# A nanobody against an AbrB/MazE/SpoVT family protein

The surface covered by this nanobody combines a helical stretch, bearing leucines, a glutamate and a tyrosine, with an arginine-bearing strand whose backbone is open to hydrogen bonding. It belongs to an AbrB/MazE/SpoVT family DNA-binding domain-containing protein from the TACK group of archaea.

Target: MREIPVRKVEKTIRIPKDINEKIKALGLKKEIKYMRKELIDCPLYKREVSPIYCLVCPYFLRRIKGVIHCKYDG

Starting nanobody: QVQLVESGGGLVQAGDSLRLACAASGITDSIDRMGWFRQAPGKEREYIARIRIGSGRTYYADSVKGRYTISRDNAKNTAYLQMNSLKPEDTANYYCAAVVIDPDDTSLDLEYYWGQGTQVTVSS

The two are predicted to dock like this:
């Protein structure tokens, strides 16, 4: 399990349409409002992405006090 | 902190009905919503139904809308999925899921819990 810290940034991070649709299905639109100006270093995508990607990722376990717990091990 | 156990799967014929149950145990008073995914062999998992515990508001994927009904018995901490007019393409492993959300908005804490799955097979 990895612990991935969330960073706050100045700019709103754009979220792909397919991810937004999955968030809507999960009923998490209210919860992600605070995540639109956040980034993480994702070991799966090997780049910075919004932590909103984690909420629809099969490797996501939890977000606790600004830290993503992720079970990706590659 | 939360355990989910599914039941009610099985082998049925096209047109039949089944009722799945998902019993939650542990620290269940923080569960914000419960829902169902399904995954057929070789396919991505599909989020098919959800119920918000507080409001009772529901969501259904287009593939099951009108045929499936999600409900909850709060006294038993159990969510149900009534599946009617089953089709062979509904064949899948069905997983219950729960989302626990900490009401402290400053941290935005949340955690996902999953059941073990229950198989539904619909023969033609």
């Amino acid at each position: 399990m990895r612990e991935i810290p969330v960073r706050k940034v100045e700019k709103t991070i754009r979220i792909p349409k397919d991810i937004n649709e999955k968030i809507k299905a999960l009923g998490l639109k209210k919860e992600i409002k605070y995540m639109r100006k956040e980034l993480i270093d994702c070991p799966l995508y090997k780049r910075e992405v919004s932590p909103i990607y984690c909420l629809v990722c099969p490797y996501f376990l939890r977000r606790i006090k600004g830290v993503i717990h992720c079970k990706y091990d590659g | 902190q939360v355990q989910l156990v599914e039941s009610g799967g099985g082998l049925v014929q096209a047109g039949d009905s089944l009722r799945l149950a998902c019993a939650a145990s542990g620290i269940t008073d923080s569960i914000d919503r419960m829902g169902w995914f399904r995954q057929a062999p070789g396919k991505e998992r599909e989020y098919i139904a959800r119920i918000r515990i507080g409001s009772g508001r529901t969501y259904y994927a287009d593939s099951v809308k009108g045929r499936y009904t999600i409900s909850r018995d709060n006294a038993k901490n159990t969510a149900y999925l009534q599946m009617n007019s089953l089709k062979p393409e509904d064949t899948a492993n069905y997983y219950c899921a729960a989302v626990v959300i900490d009401p402290d908005d400053t941290s935005l804490d949340l955690e996902y819990y999953w059941g073990q799955g229950t198989q539904v097979t619909v023969s033609s």

Residues are numbered sequentially along each chain, not by an antibody scheme. All structures and effects on binding were computed, not measured. Each round mutated the best design so far, called the reference, and was compared with it.

## Round 1: Y59I and E111Y

The binder's Tyr59, in CDR2, rested against target Ala25, while Glu111, in CDR3, formed a salt bridge with target Arg62. Replacing them with isoleucine and tyrosine made predicted binding far weaker, and no reliable pose emerged. Losing the charge pair may have mattered, but the two effects could not be separated.

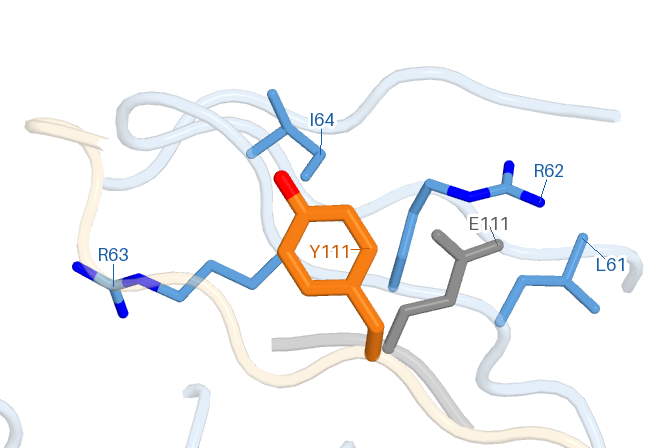
E111Y overlaid on the reference pose near target Leu61 to Ile64, with the old side chain gray, the new one orange and the target blue. Throughout, dashed lines are the polar contacts of just the one model drawn; a bond that most other predictions lack is treated as absent in the text.

## Round 2: L110P

Leu110 in CDR3 lay against target Leu55 and Phe60, and its backbone hydrogen-bonded to that of Arg63. The proline variant scored far below the reference and could not be placed with confidence. Proline lacks an amide hydrogen and restricts the backbone, so it probably disrupted pairing with the target strand.

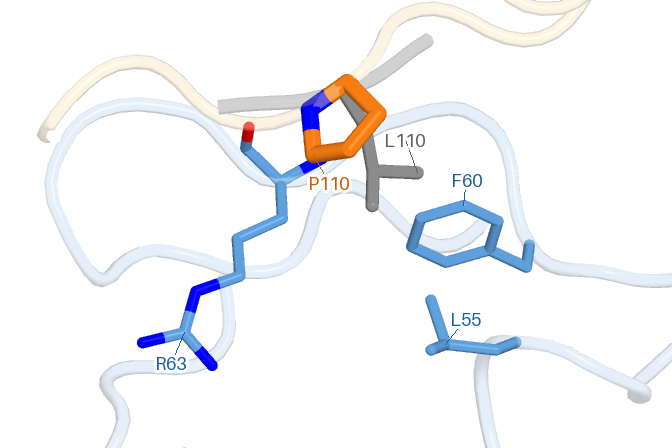
L110P overlaid on the reference pose, with target Leu55, Phe60 and Arg63.

## Round 3: I101T

Ile101 in CDR3 leaned on target Glu31. With threonine there, predicted binding was far weaker and the pose uncertain. One contact hardly explains so large a loss; the larger, nonpolar isoleucine may also have supported the loop.

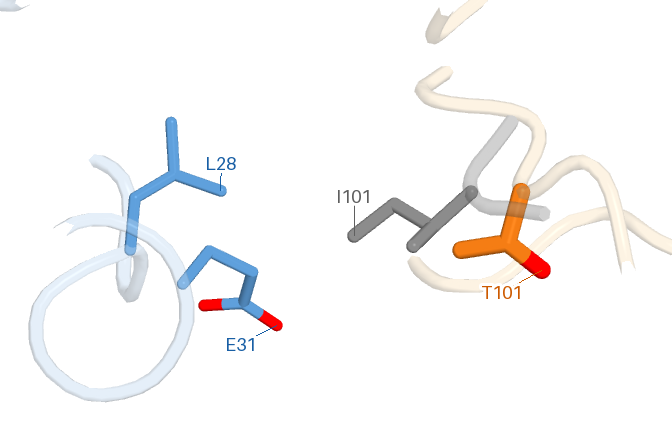
I101T overlaid on the reference pose, with target Leu28 and Glu31.

## Round 4: S107D

Ser107 in CDR3 only grazed target Arg63, Lys65 and Gly66. Aspartate scored above it, and this variant became the reference. The new carboxylate formed a salt bridge with Arg63, and the residue hydrogen-bonded to Tyr34 and the Gly66 backbone. A negative charge apparently suited this basic patch.

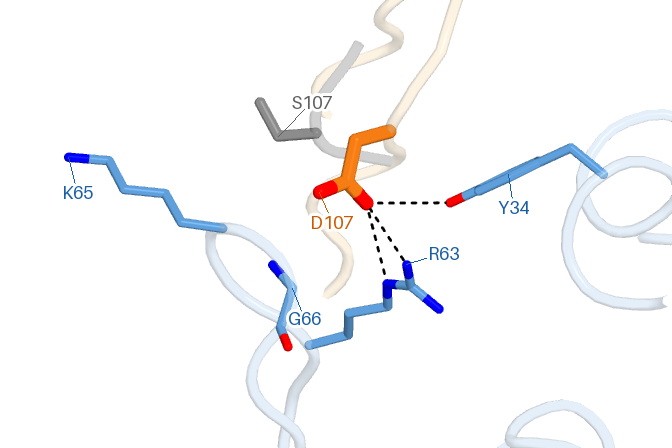
S107D with target Tyr34, Arg63, Lys65 and Gly66.

## Round 5: D107R

The binder's Asp107, linked to target Arg63, Tyr34 and Gly66, was changed to arginine. Predicted binding was weaker. Only a backbone hydrogen bond to Tyr34 was seen, and a positive side chain beside Arg63 was probably unfavorable.

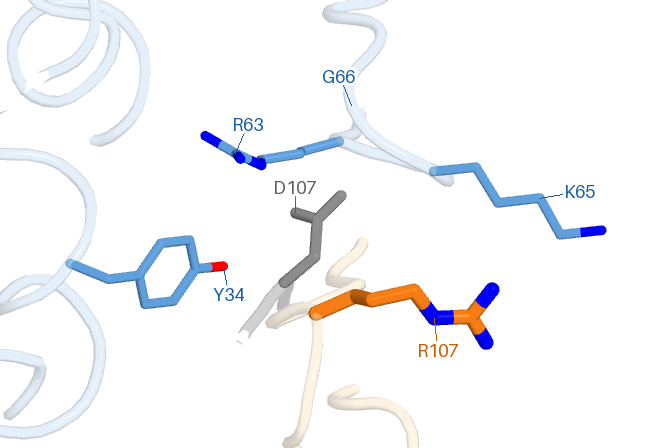
D107R with target Tyr34, Arg63, Lys65 and Gly66.

## Round 6: Y59L and D109E

Leucine replaced the binder's Tyr59, next to target Ala25. Glutamate replaced Asp109, which touched target Ile64 and hydrogen-bonded to the Lys65 backbone. The pair scored far below the reference, with no dependable pose. The longer acid may have overshot its partner, though losing the aromatic ring could equally have been responsible.

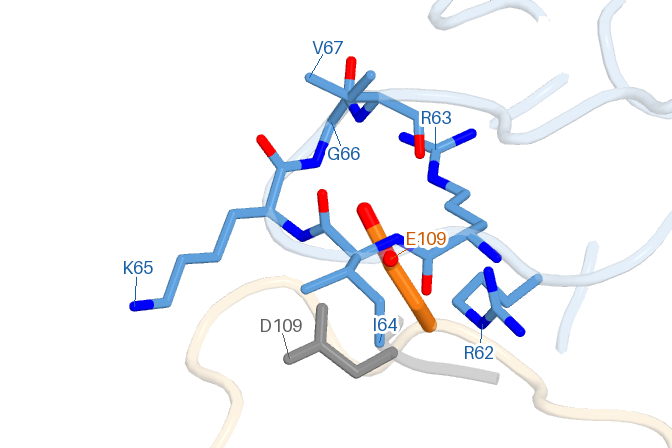
D109E overlaid on the reference pose, with target Arg62 to Val67.

## Round 7: T106K

Thr106 in CDR3 brushed target Lys8 and Tyr34. A lysine here scored level with the reference and was not retained. It made the same faint contacts, suggesting a position at the rim of the interface.

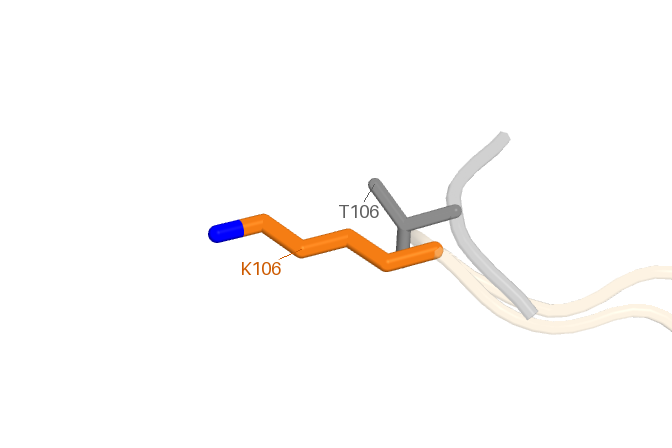
T106K, with no target residue close enough to be drawn.

## Round 8: Y59D and L108K

Aspartate replaced the binder's Tyr59, beside target Ala25. Lysine replaced Leu108, which lay against target Glu31, Tyr34 and Met35 and made a backbone hydrogen bond to Tyr34. Predicted binding was far weaker, and the complex had no trustworthy arrangement. Both mutations put charges into packing sites, so either could have been costly.

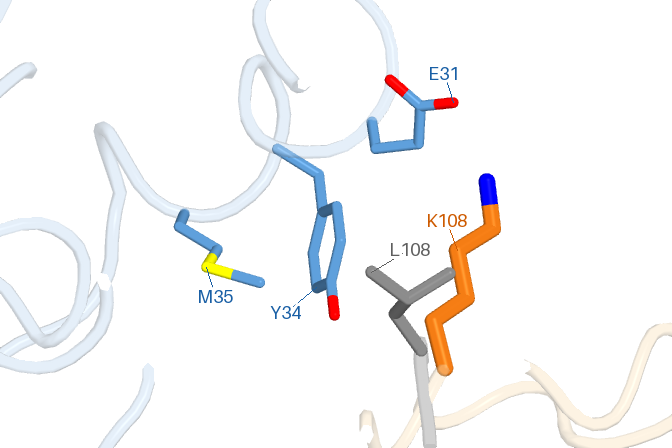
L108K overlaid on the reference pose, with target Glu31, Tyr34 and Met35.

## Round 9: T106S

The binder's Thr106, still just within reach of target Lys8 and Tyr34, was trimmed to serine. This scored below the reference. Serine grazed only Lys8, and the binder's Asp107 sat near the like-charged target Glu38. That proximity had also appeared with lysine at no cost, so the contacts left the decline unexplained.

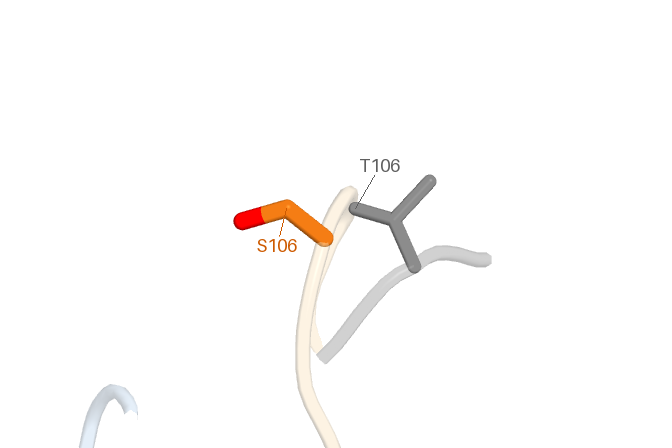
T106S, with no target residue close enough to be drawn.

## Round 10: P103E and L108I

Pro103 in CDR3 had no lasting target contact, whereas Leu108 touched target Glu31, Tyr34 and Met35. With glutamate and isoleucine in their places, predicted binding was stronger, and both were carried forward.

Glu103 lay against Tyr34 and hydrogen-bonded to it, as did the backbone of the binder's Asp104. Ile108 kept Glu31 and Tyr34, left Met35, and shifted its backbone hydrogen bond from Tyr34 to Arg63. Asp107 lost its bond to Gly66 and neared Glu38. The loop seemed to have resettled around Tyr34, though neither mutation could be credited alone.

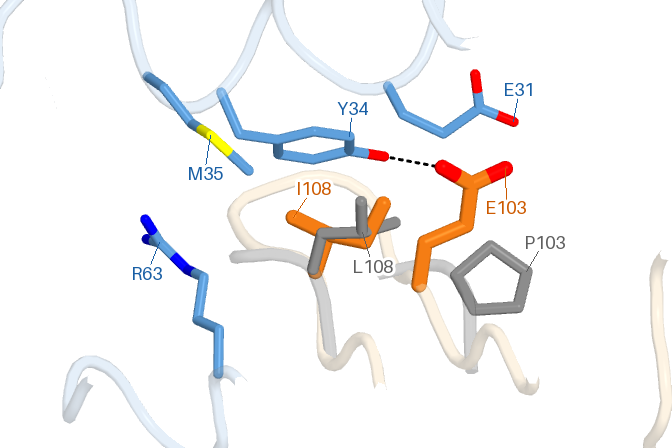
P103E and L108I with target Glu31, Tyr34, Met35 and Arg63.

## Round 11: D107G

The binder's Asp107 paired with target Arg63 while sitting near Glu38. Glycine in its place scored below the reference. The salt bridge vanished, as did the contacts of Glu103 and Asp104 with target Tyr34. The aspartate had probably helped hold the loop in position, outweighing any repulsion from Glu38.

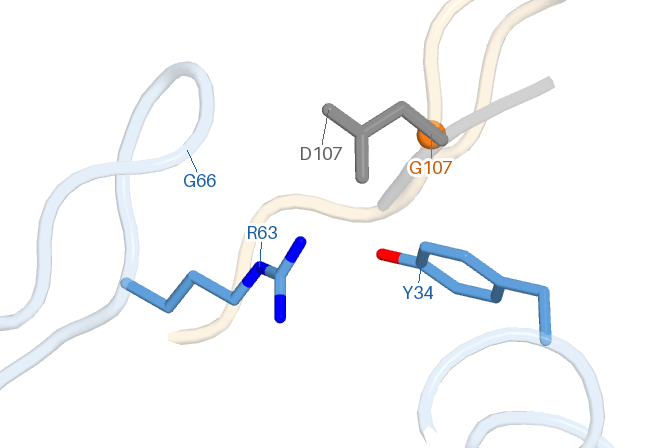
D107G with target Tyr34, Arg63 and Gly66.

## Round 12: T106K

Lysine was tried again at the binder's Thr106, which now skimmed only target Tyr34. Predicted binding was essentially unchanged, and threonine stayed. Lysine skimmed the same ring and apparently found no partner for its charge.

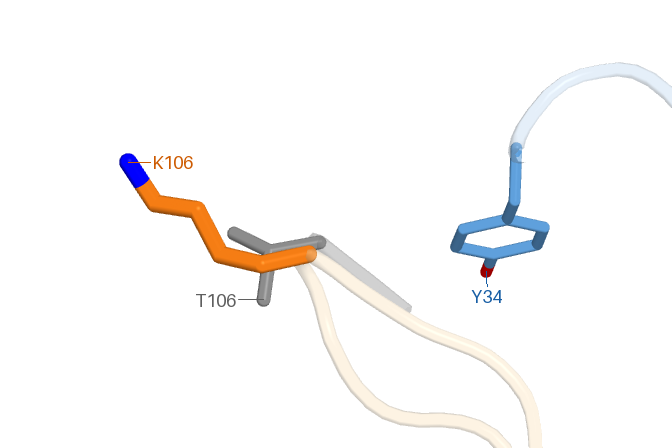
T106K with target Tyr34.

## Round 13: R33K

Arg33 in CDR1 hydrogen-bonded to the backbone of target Leu26 and Gly27 and formed a salt bridge with Glu31. The lysine variant scored above the reference and replaced it. Lys33 gave up the salt bridge but nestled against Leu26 and Gly27, keeping the Gly27 bond. The binder's Arg50 gained a hydrogen bond to the target's Lys24 backbone. The slimmer side chain may have allowed a closer fit at the helix end.

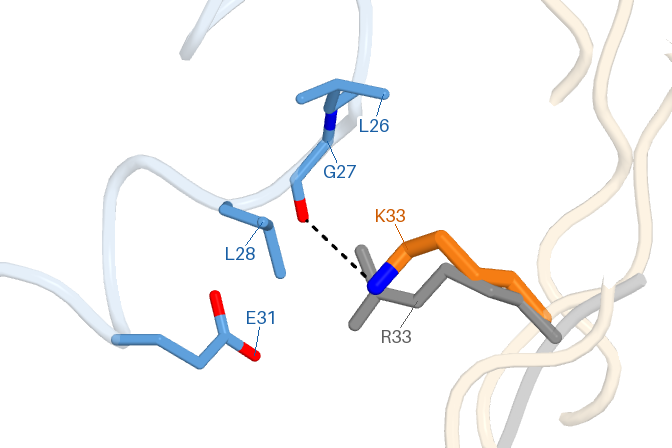
R33K with target Leu26, Gly27, Leu28 and Glu31.

## Round 14: Y112D

Tyr112 in CDR3 rested on target Phe60, hydrogen-bonded to the Leu55 backbone and paired its own backbone with that of Leu61. Aspartate made predicted binding far weaker and left the pose unresolved. A short, charged side chain was probably a poor match for this hydrophobic patch.

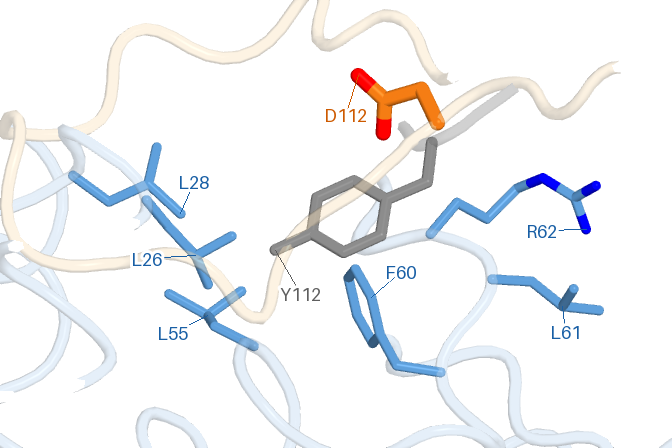
Y112D overlaid on the reference pose, with target Leu55, Phe60, Leu61 and nearby residues.

## Round 15: Y112G

The binder's Tyr112, with its contacts to target Leu55, Phe60 and Leu61, was next reduced to glycine. The variant fell far below the reference, without a credible pose. Glycine added no charge, which suggested that the tyrosine side chain itself was needed.

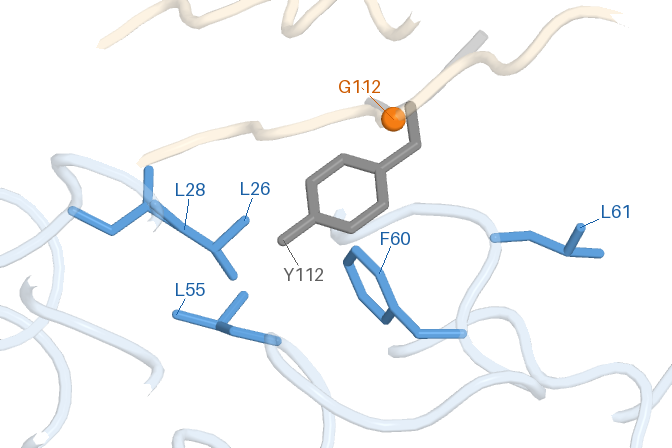
Y112G with target Leu26, Leu28, Leu55, Phe60 and Leu61.

## Round 16: D107L and Y112I

Leucine replaced the binder's Asp107, the partner of target Arg63, and isoleucine replaced Tyr112, which met target Leu55, Phe60 and Leu61. Predicted binding was far weaker. Leu107 merely grazed Tyr34, and Ile112 kept the Phe60 contact but neither hydrogen bond. Contacts around target Leu26 also shifted. Nonpolar bulk apparently could not replace the polar links, although each mutation's share was unknown.

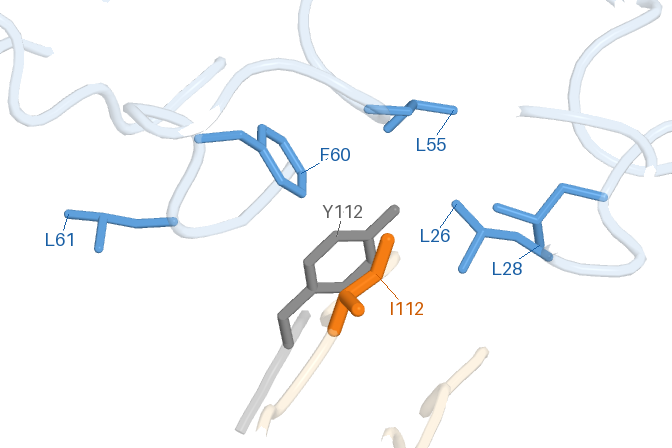
Y112I with target Leu26, Leu28, Leu55, Phe60 and Leu61.

## Round 17: E103W

The binder's Glu103 touched and hydrogen-bonded to target Tyr34. Tryptophan scored below it. The large ring spread over target Lys30, Glu31 and Tyr34 but lost the hydrogen bond, which was perhaps worth more than the added surface.

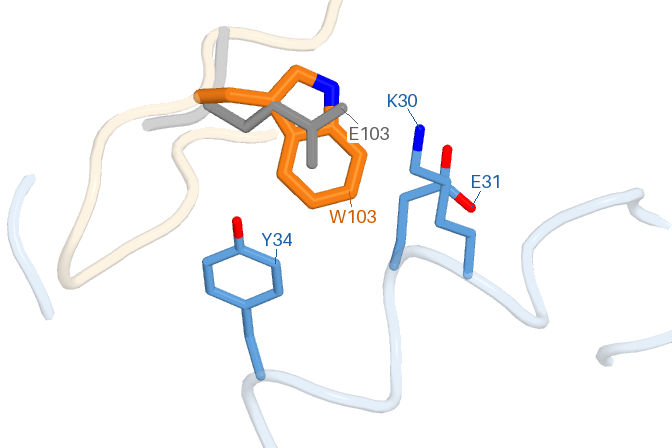
E103W with target Lys30, Glu31 and Tyr34.

## Round 18: S55N and I108L

Ser55 in CDR2, which had no stable target contact, became asparagine. Ile108, lying against target Glu31 and Tyr34 with a backbone bond to Arg63, reverted to leucine. Predicted binding was far weaker, and no convincing pose was found. Leucine had been tolerated earlier, so either the resettled loop now favored isoleucine or Asn55 disturbed CDR2.

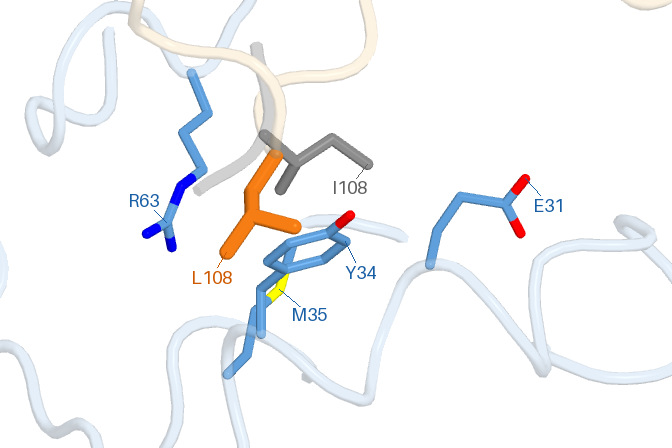
I108L overlaid on the reference pose, with target Glu31, Tyr34, Met35 and Arg63.

## Round 19: R52G

Arg52 in CDR2 hydrogen-bonded to the backbone of target Gly27 and formed a salt bridge with Glu31. Glycine scored about the same and was not adopted. It made no persistent contact, so the arginine's interactions seemingly added little net benefit.

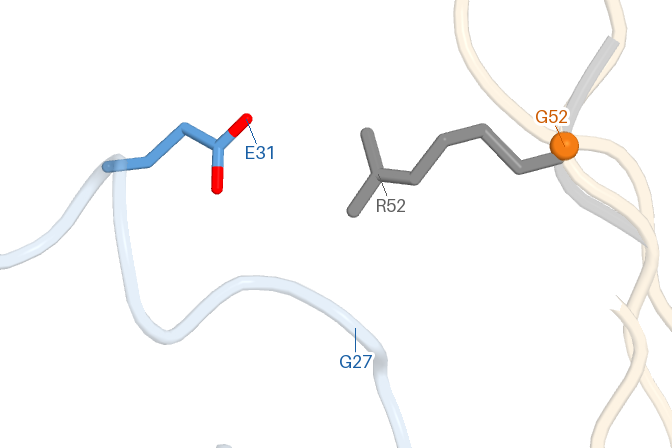
R52G with target Gly27 and Glu31.

## The final design

The best design was the reference from round 13, carrying R33K, P103E, S107D and L108I. It scored far above the starting nanobody, and its interface was predicted with confidence.

Final nanobody: QVQLVESGGGLVQAGDSLRLACAASGITDSIDKMGWFRQAPGKEREYIARIRIGSGRTYYADSVKGRYTISRDNAKNTAYLQMNSLKPEDTANYYCAAVVIDEDDTDIDLEYYWGQGTQVTVSS

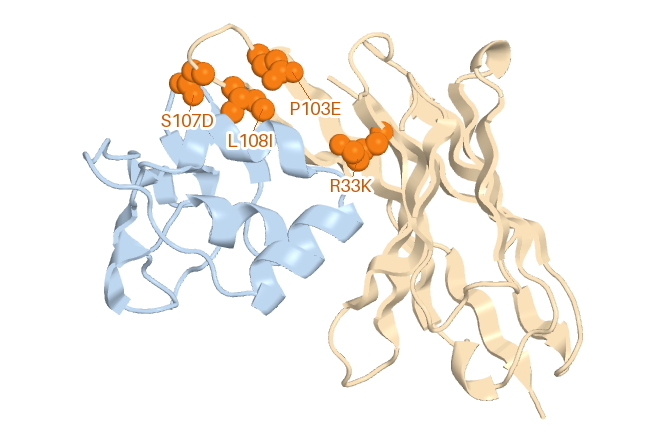
The final complex, with the target pale blue, the binder pale orange and the mutated side chains as orange spheres.

## What the target wants from a binder

The predictions favored a CDR3 that ran along the target strand, with Leu110 and Tyr112 pairing with its backbone and covering target Leu55 and Phe60. They also favored Asp107 opposite target Arg63, and Ile101 against target Glu31. At target Tyr34, the preferred combination was a hydrogen-bonding Glu103 with a nonpolar Ile108.

At the helix end, lysine was preferred to arginine at binder position 33, and salt bridges to target Glu31 appeared dispensable, at least singly. The binder's Tyr59, Asp109 and Glu111 seemed prudent to keep, although they were only changed in double mutants.

The predictions argued against proline at binder position 110, loss of the tyrosine at 112 or the acid at 107, threonine at 101, tryptophan at 103 and serine at 106.